# Editing a minibinder against Ten1

The surface covered by this binder spanned a set of strands, a neighbouring helix and nearby loops on Ten1, a CST complex subunit from Teratosphaeriaceae.

Target sequence: MPEPSRLVKLGQLHQIDKGSKVRFLACVHNYDGQTARLTLKDRYPATSPGTPTAIVSIHGVIDGMNHELLETGAWLNVMGYVRSSPPDLVTSKPNRSKTARLTYIEATMIWSAGAIKLDVYQAAVTSLQETATIEPPD

Starting binder, 66 residues: NKEKEEDKLIKEIVKLAKEEIKKKGGDEDVKLKLKVFDKYVYKLKNYSEKFLEKLEKTFFEAFFNN

The two are predicted to dock like this:
């Protein structure tokens, strides 16, 4: 039976088992049209190499996305599955621990987060996880 | 058809969730909205992945993206 997505923060994705379905807020930093992949981060602007980052494949949802969702600075809801990184993203960067928080997501649905008050929303997510009202990551 | 029946059900569920939030005085209470959202989504059994995805999106838009 399909289950609802786990509501998490982007920075928690590295703790979540591959194959799990998640939903999180993220901001567009780049779109690679050749691979149909978004680079999303949990803040904007973000120049630190250690900033939690998700690479999100949009192959399965691109036909339904309006162009504005791909623009740098757009805040999105991302729903999808945590997957192993594809070979072209796998690099020998053990000495570059700055990318250790990179997670690969296969999106099943993406939509605008609009004018949401991000700090309030994310604080509410954390509060609910801490009281075990919603499932926290391990 | 099936899609129209699913859309009608989603609208009914969202309506019930809005009424519960209003009854509890939580129109600006993000934590309450997320709690009610999770409660209603987790009550559903035997629905497709696409239905649950549409429901989750519709909840978000109704409560956060007006």

The binder's second helix lay against the target's helix, around Y121 and L128. Its third helix crossed the target's strands, where positively charged K21 and R23 sat near hydrophobic M79, M109 and W111.

All structures and binding effects here were computed, not measured, and may be mistaken. Each candidate was made from the best design so far, the incumbent, and compared with it.

## F to M at position 37

The binder's F37, in the second helix, only grazed target R23. With methionine there, the candidate was expected to be a much stronger binder and became the incumbent. M37 also just grazed R23, while binder Y42 lost its packing on target P4 and binder E56 its hydrogen bond to the backbone of target S5. These contacts did not explain the gain.

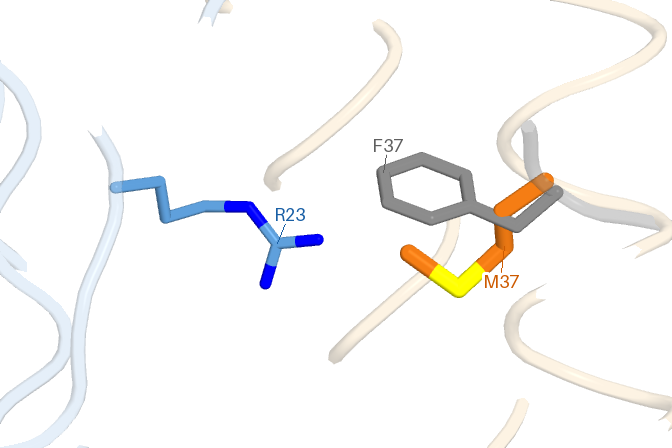
F to M at position 37 beside target R23, with the old side chain gray, the new one orange and target residues blue. Here and below, any dashes link polar atoms that lie close in one sampled model; the text goes by what most predictions agree on, which may be fewer bonds.

## E to N at position 53

In the third helix, binder E53 formed a salt bridge with target K21, hydrogen-bonded to T108 and packed against K21, M79 and M109. Asparagine was predicted to be harmful. It hydrogen-bonded to K21 and T108 and still met both methionines, so the missing negative charge was the likely cost.

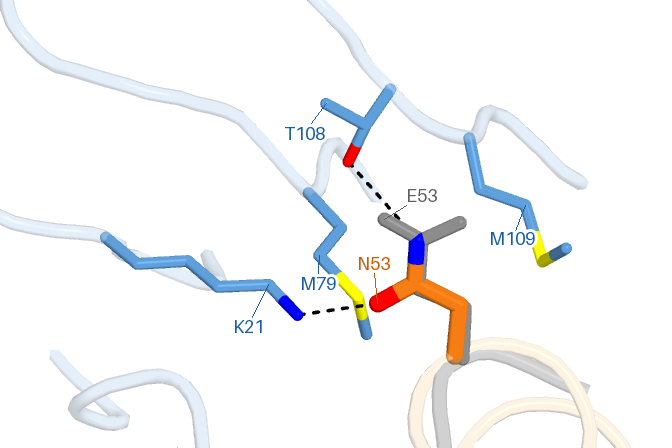
E to N at position 53, with target K21, M79, T108 and M109.

## E to L at position 53

Leucine next replaced the same glutamate, the partner of target K21 and T108. This candidate was expected to be a much weaker binder. L53 rested against target M79, T108 and M109 but made neither salt bridge nor hydrogen bond. Hydrophobic contact apparently could not substitute for those polar interactions.

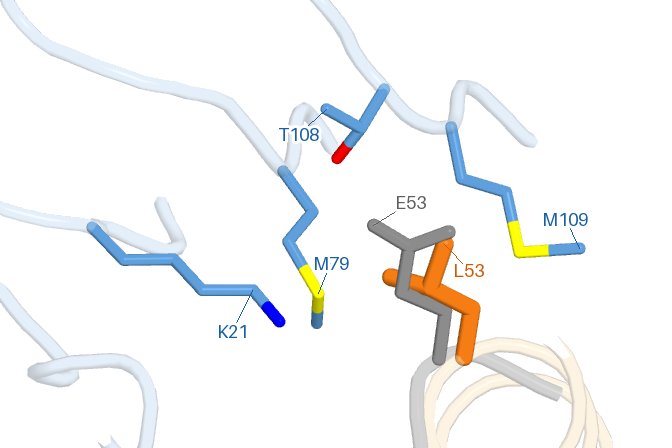
E to L at position 53, with target K21, M79, T108 and M109.

## Y to D at position 47

Binder Y47, in a loop, brushed target P2. The edit to aspartate was predicted to be harmful. D47 kept the same faint contact, leaving the result unexplained, though a negative charge may have suited this loop poorly.

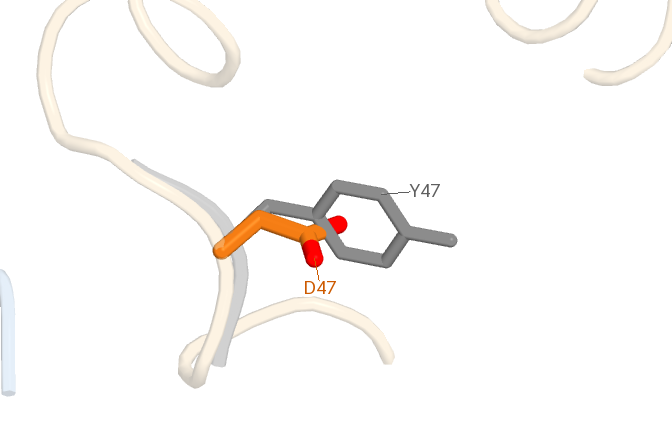
Y to D at position 47, with no target residue near enough to draw.

## F to Y at position 60 and N to M at position 65

Binder F60, in the third helix, nestled against target N77, W111, A113, I116 and Y121, while loop residue N65 skimmed target S112, A113 and G114. Together the edits were predicted to be helpful, and both entered the incumbent.

Y60 gave up I116 but kept the other contacts and added a hydrogen bond to the A113 backbone, something tyrosine's hydroxyl makes possible. M65 settled against S112 and G114. Either edit, or both, could have supplied the gain.

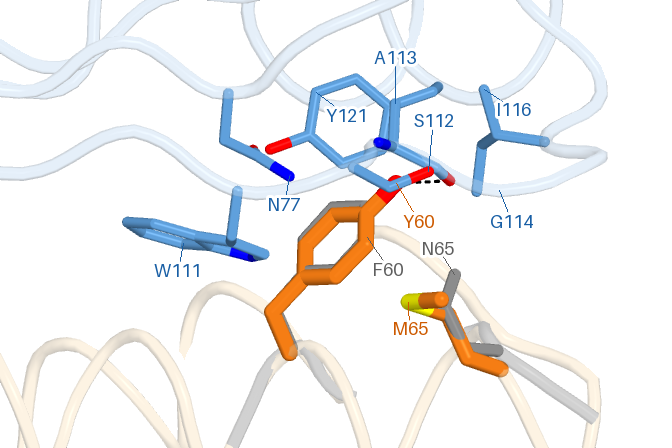
F to Y at position 60 and N to M at position 65, with target N77, W111, S112, A113, G114, I116 and Y121.

## K to R at position 54

Binder K54, in the third helix, lightly touched target M109. Arginine was predicted to be harmless but no improvement, so the incumbent stayed. R54 preserved the charge and the marginal contact, although binder M65 slipped off target G114.

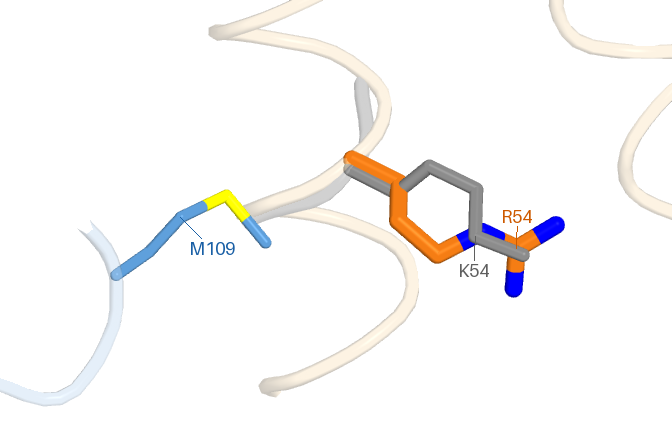
K to R at position 54, with target M109.

## Y to Q at position 42 and E to N at position 53

Binder Y42, in the second helix, had no lasting target contact, whereas E53 held its salt bridge to target K21. Editing both was expected to give a weaker binder. Q42 grazed target P4, and N53 hydrogen-bonded to K21 and packed against M79 and M109. Since asparagine alone had been unfavorable, the lost salt bridge was again the likely cause.

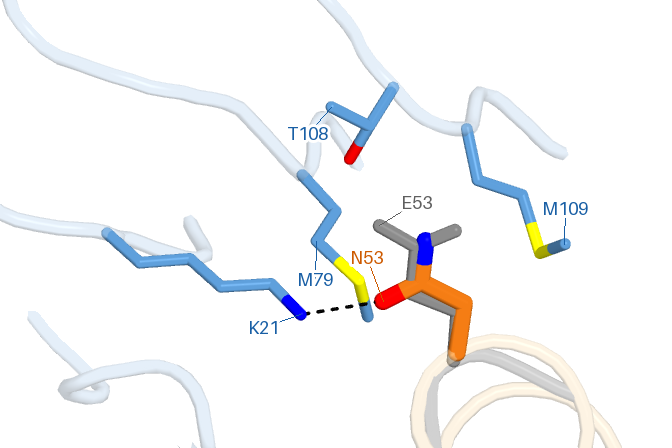
E to N at position 53, with target K21, M79, T108 and M109.

## N to G at position 46 and Y to R at position 47

In the binder's loop, N46 leaned on target M1 and Y47 brushed P2. Predicted binding was about unchanged, and neither edit was kept. G46 lost the M1 contact while R47 still brushed P2, suggesting that packing on the target's first residue mattered little.

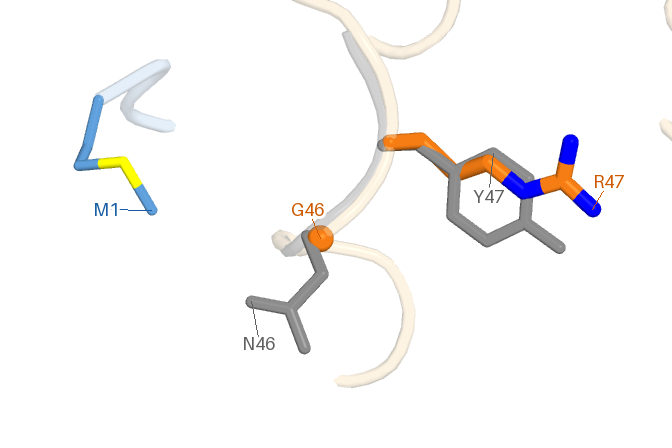
N to G at position 46 and Y to R at position 47, with target M1.

## Y to R at position 47 and K to R at position 54

Binder Y47 and K54 made glancing contacts with target P2 and M109, respectively. The two arginines were predicted to be harmless, without displacing the incumbent. R47 had no stable target contact and R54 remained at the edge of M109, so probably little was at stake.

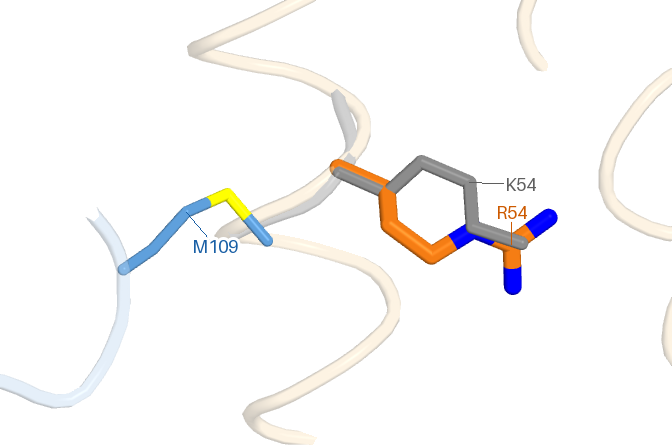
K to R at position 54, with target M109.

## Y to Q at position 42

Binder Y42, which lacked a steady target partner, was now edited alone. The candidate was expected to bind about as well as the incumbent. Q42 only grazed target P4, and its neutrality supported blaming position 53 for the earlier paired loss.

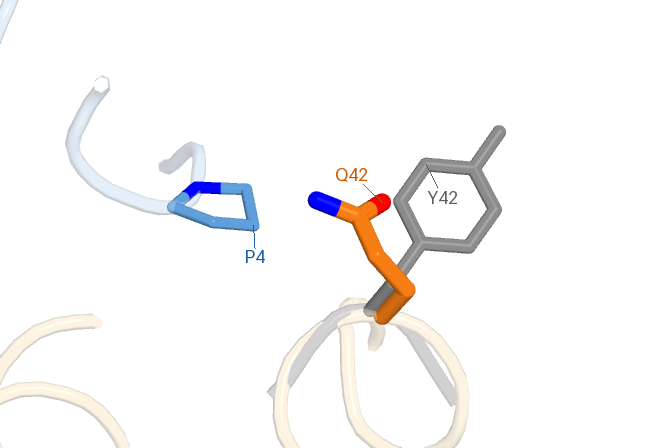
Y to Q at position 42, with target P4.

## Y to R at position 47

Binder Y47, at the fringe of target P2, became arginine on its own. This was predicted to be harmless. R47 held no persistent target contact, which suggested that the earlier penalty came from introducing aspartate rather than removing the ring.

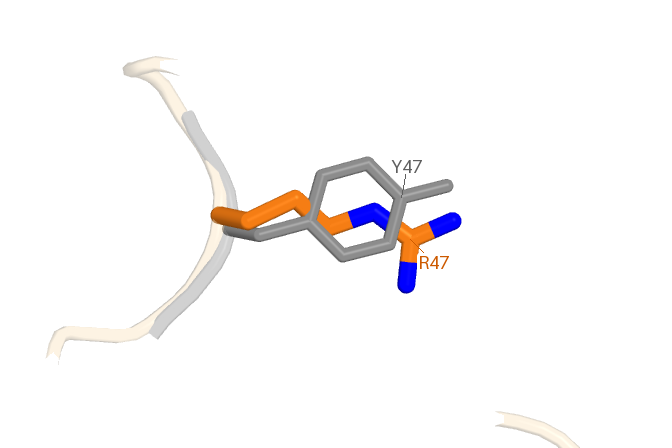
Y to R at position 47, with no target residue near enough to draw.

## N to G at position 46

This edit removed the binder side chain that lay against target M1. Expected binding stayed level, and the incumbent remained. The M1 contact vanished and the second helix traded several others: binder Y42, for example, gained a hydrogen bond to target R23, while binder L34 left target Y121. Gains and losses may have balanced.

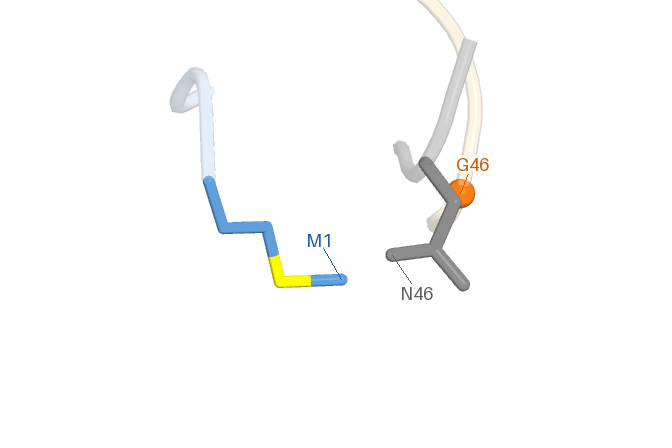
N to G at position 46, with target M1.

## F to K at position 64

Binder F64, late in the third helix, packed against target I116 and Y121. Lysine was predicted to be very harmful. K64 found no steady partner, and binder M65 lost target G114. A flexible, charged side chain was probably a poor replacement for a ring covering hydrophobic surface.

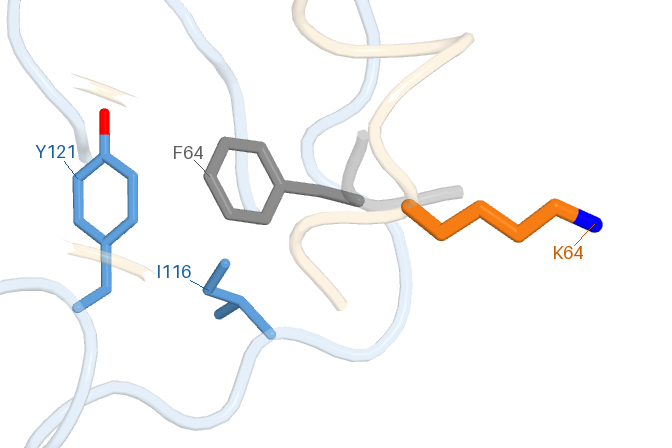
F to K at position 64, with target I116 and Y121.

## D to S at position 38

Binder D38, in the second helix, just reached target L128. Serine was predicted to be neutral and was not kept. S38 touched L128 equally lightly, consistent with a peripheral position that did not need its charge.

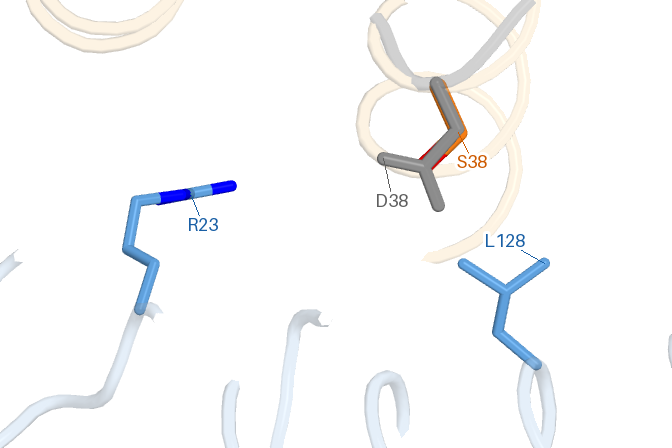
D to S at position 38, with target R23 and L128.

## K to A at position 31 and Y to F at position 60

Binder K31, in the second helix, hydrogen-bonded to target S127 and T131 and lay along S127 and L128. Binder Y60 bonded to the backbone of target A113. The candidate was expected to be a weaker binder. A31 met only target A124, and F60 regained target I116 but lost the backbone bond. Removing hydrogen bonds plausibly hurt, though neither edit's share was isolated.

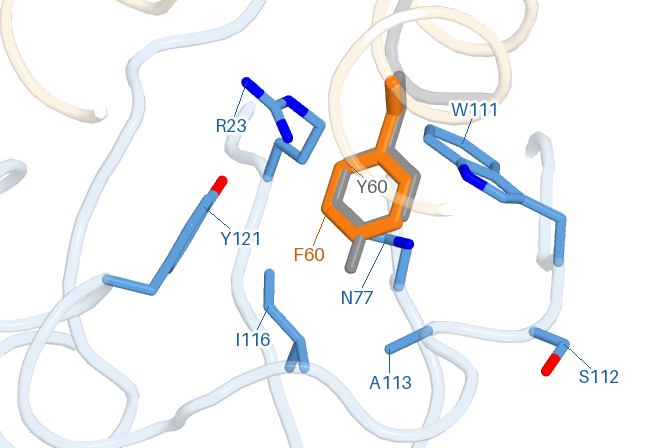
Y to F at position 60, with target residues including N77, W111, A113, I116 and Y121.

## E to I at position 49

Binder E49, in the third helix, made a salt bridge with target K21 and a hydrogen bond to Y81, packing against both. Isoleucine was predicted to be harmful. I49 contacted target P2 instead, which apparently did not repay the lost polar interactions.

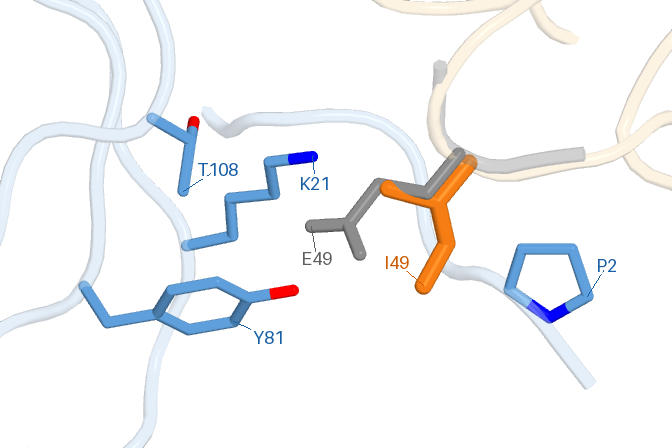
E to I at position 49, with target P2, K21, Y81 and T108.

## K to V at position 45 and S to W at position 48

In the binder's loop, K45 skimmed target P2 and P4, and S48 skimmed P2. The pair was expected to make a much weaker binder. The candidate could not be placed reliably on the target, so its contacts offered no explanation. Branched valine or bulky tryptophan might have disturbed the loop.

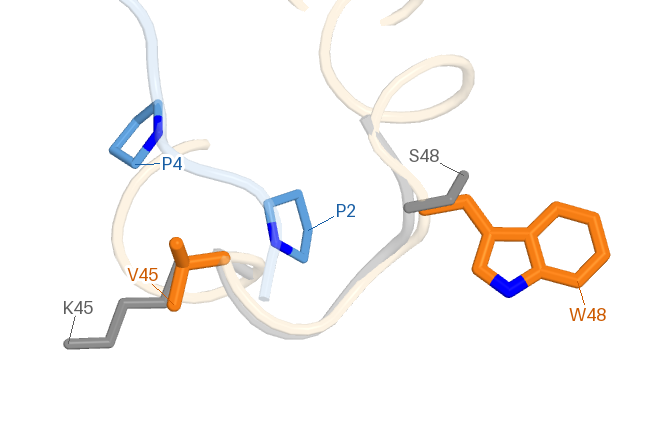
K to V at position 45 and S to W at position 48, with target P2 and P4.

## M to Q at position 37 and E to M at position 53

Binder M37 grazed target R23, while E53 bonded with target K21 and T108. These edits were predicted to be very harmful. Q37 lightly touched target L7 and R23, and M53 packed against M79, T108 and M109 without polar bonds. The resemblance to leucine implicated position 53, but losing M37 may also have mattered.

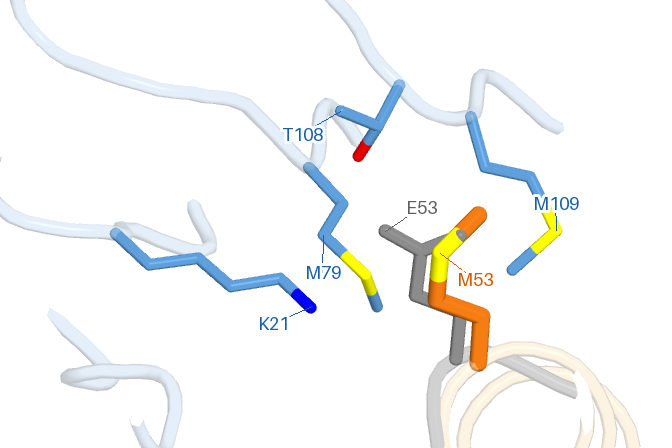
E to M at position 53, with target K21, M79, T108 and M109.

## The final design and what Ten1 wanted

The best design carried F to M at position 37, F to Y at position 60 and N to M at position 65. It was expected to be a much stronger binder than the start, with a confidently modelled interface.

Final sequence: NKEKEEDKLIKEIVKLAKEEIKKKGGDEDVKLKLKVMDKYVYKLKNYSEKFLEKLEKTFYEAFFMN

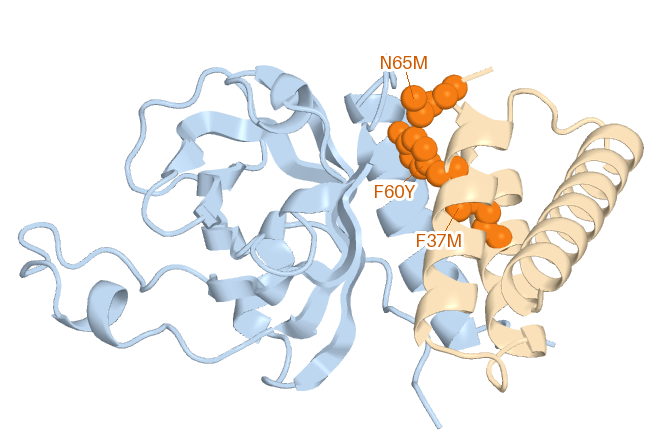
The final complex, with the target pale blue, the binder pale orange and side chains that differ from the start as orange spheres.

The predictions favored glutamates at binder positions 49 and 53, both paired with target K21, and an aromatic ring at 64 over target I116 and Y121. They preferred methionine to phenylalanine at 37, for unclear reasons. Tyrosine at 60, methionine at 65 and a hydrogen-bonding lysine at 31 were also favored, though only on evidence from paired edits. Binder V30 and L34 covered the target's helix, and binder E56 and K57 engaged its strands, but none of these was varied.

Binder positions 38, 42, 46 and 54 tolerated the replacements tried, as 47 tolerated arginine, without predicted gain. The predictions argued against uncharged residues facing target K21, especially hydrophobic ones at 53, and against lysine at 64, aspartate at 47, and valine at 45 combined with tryptophan at 48.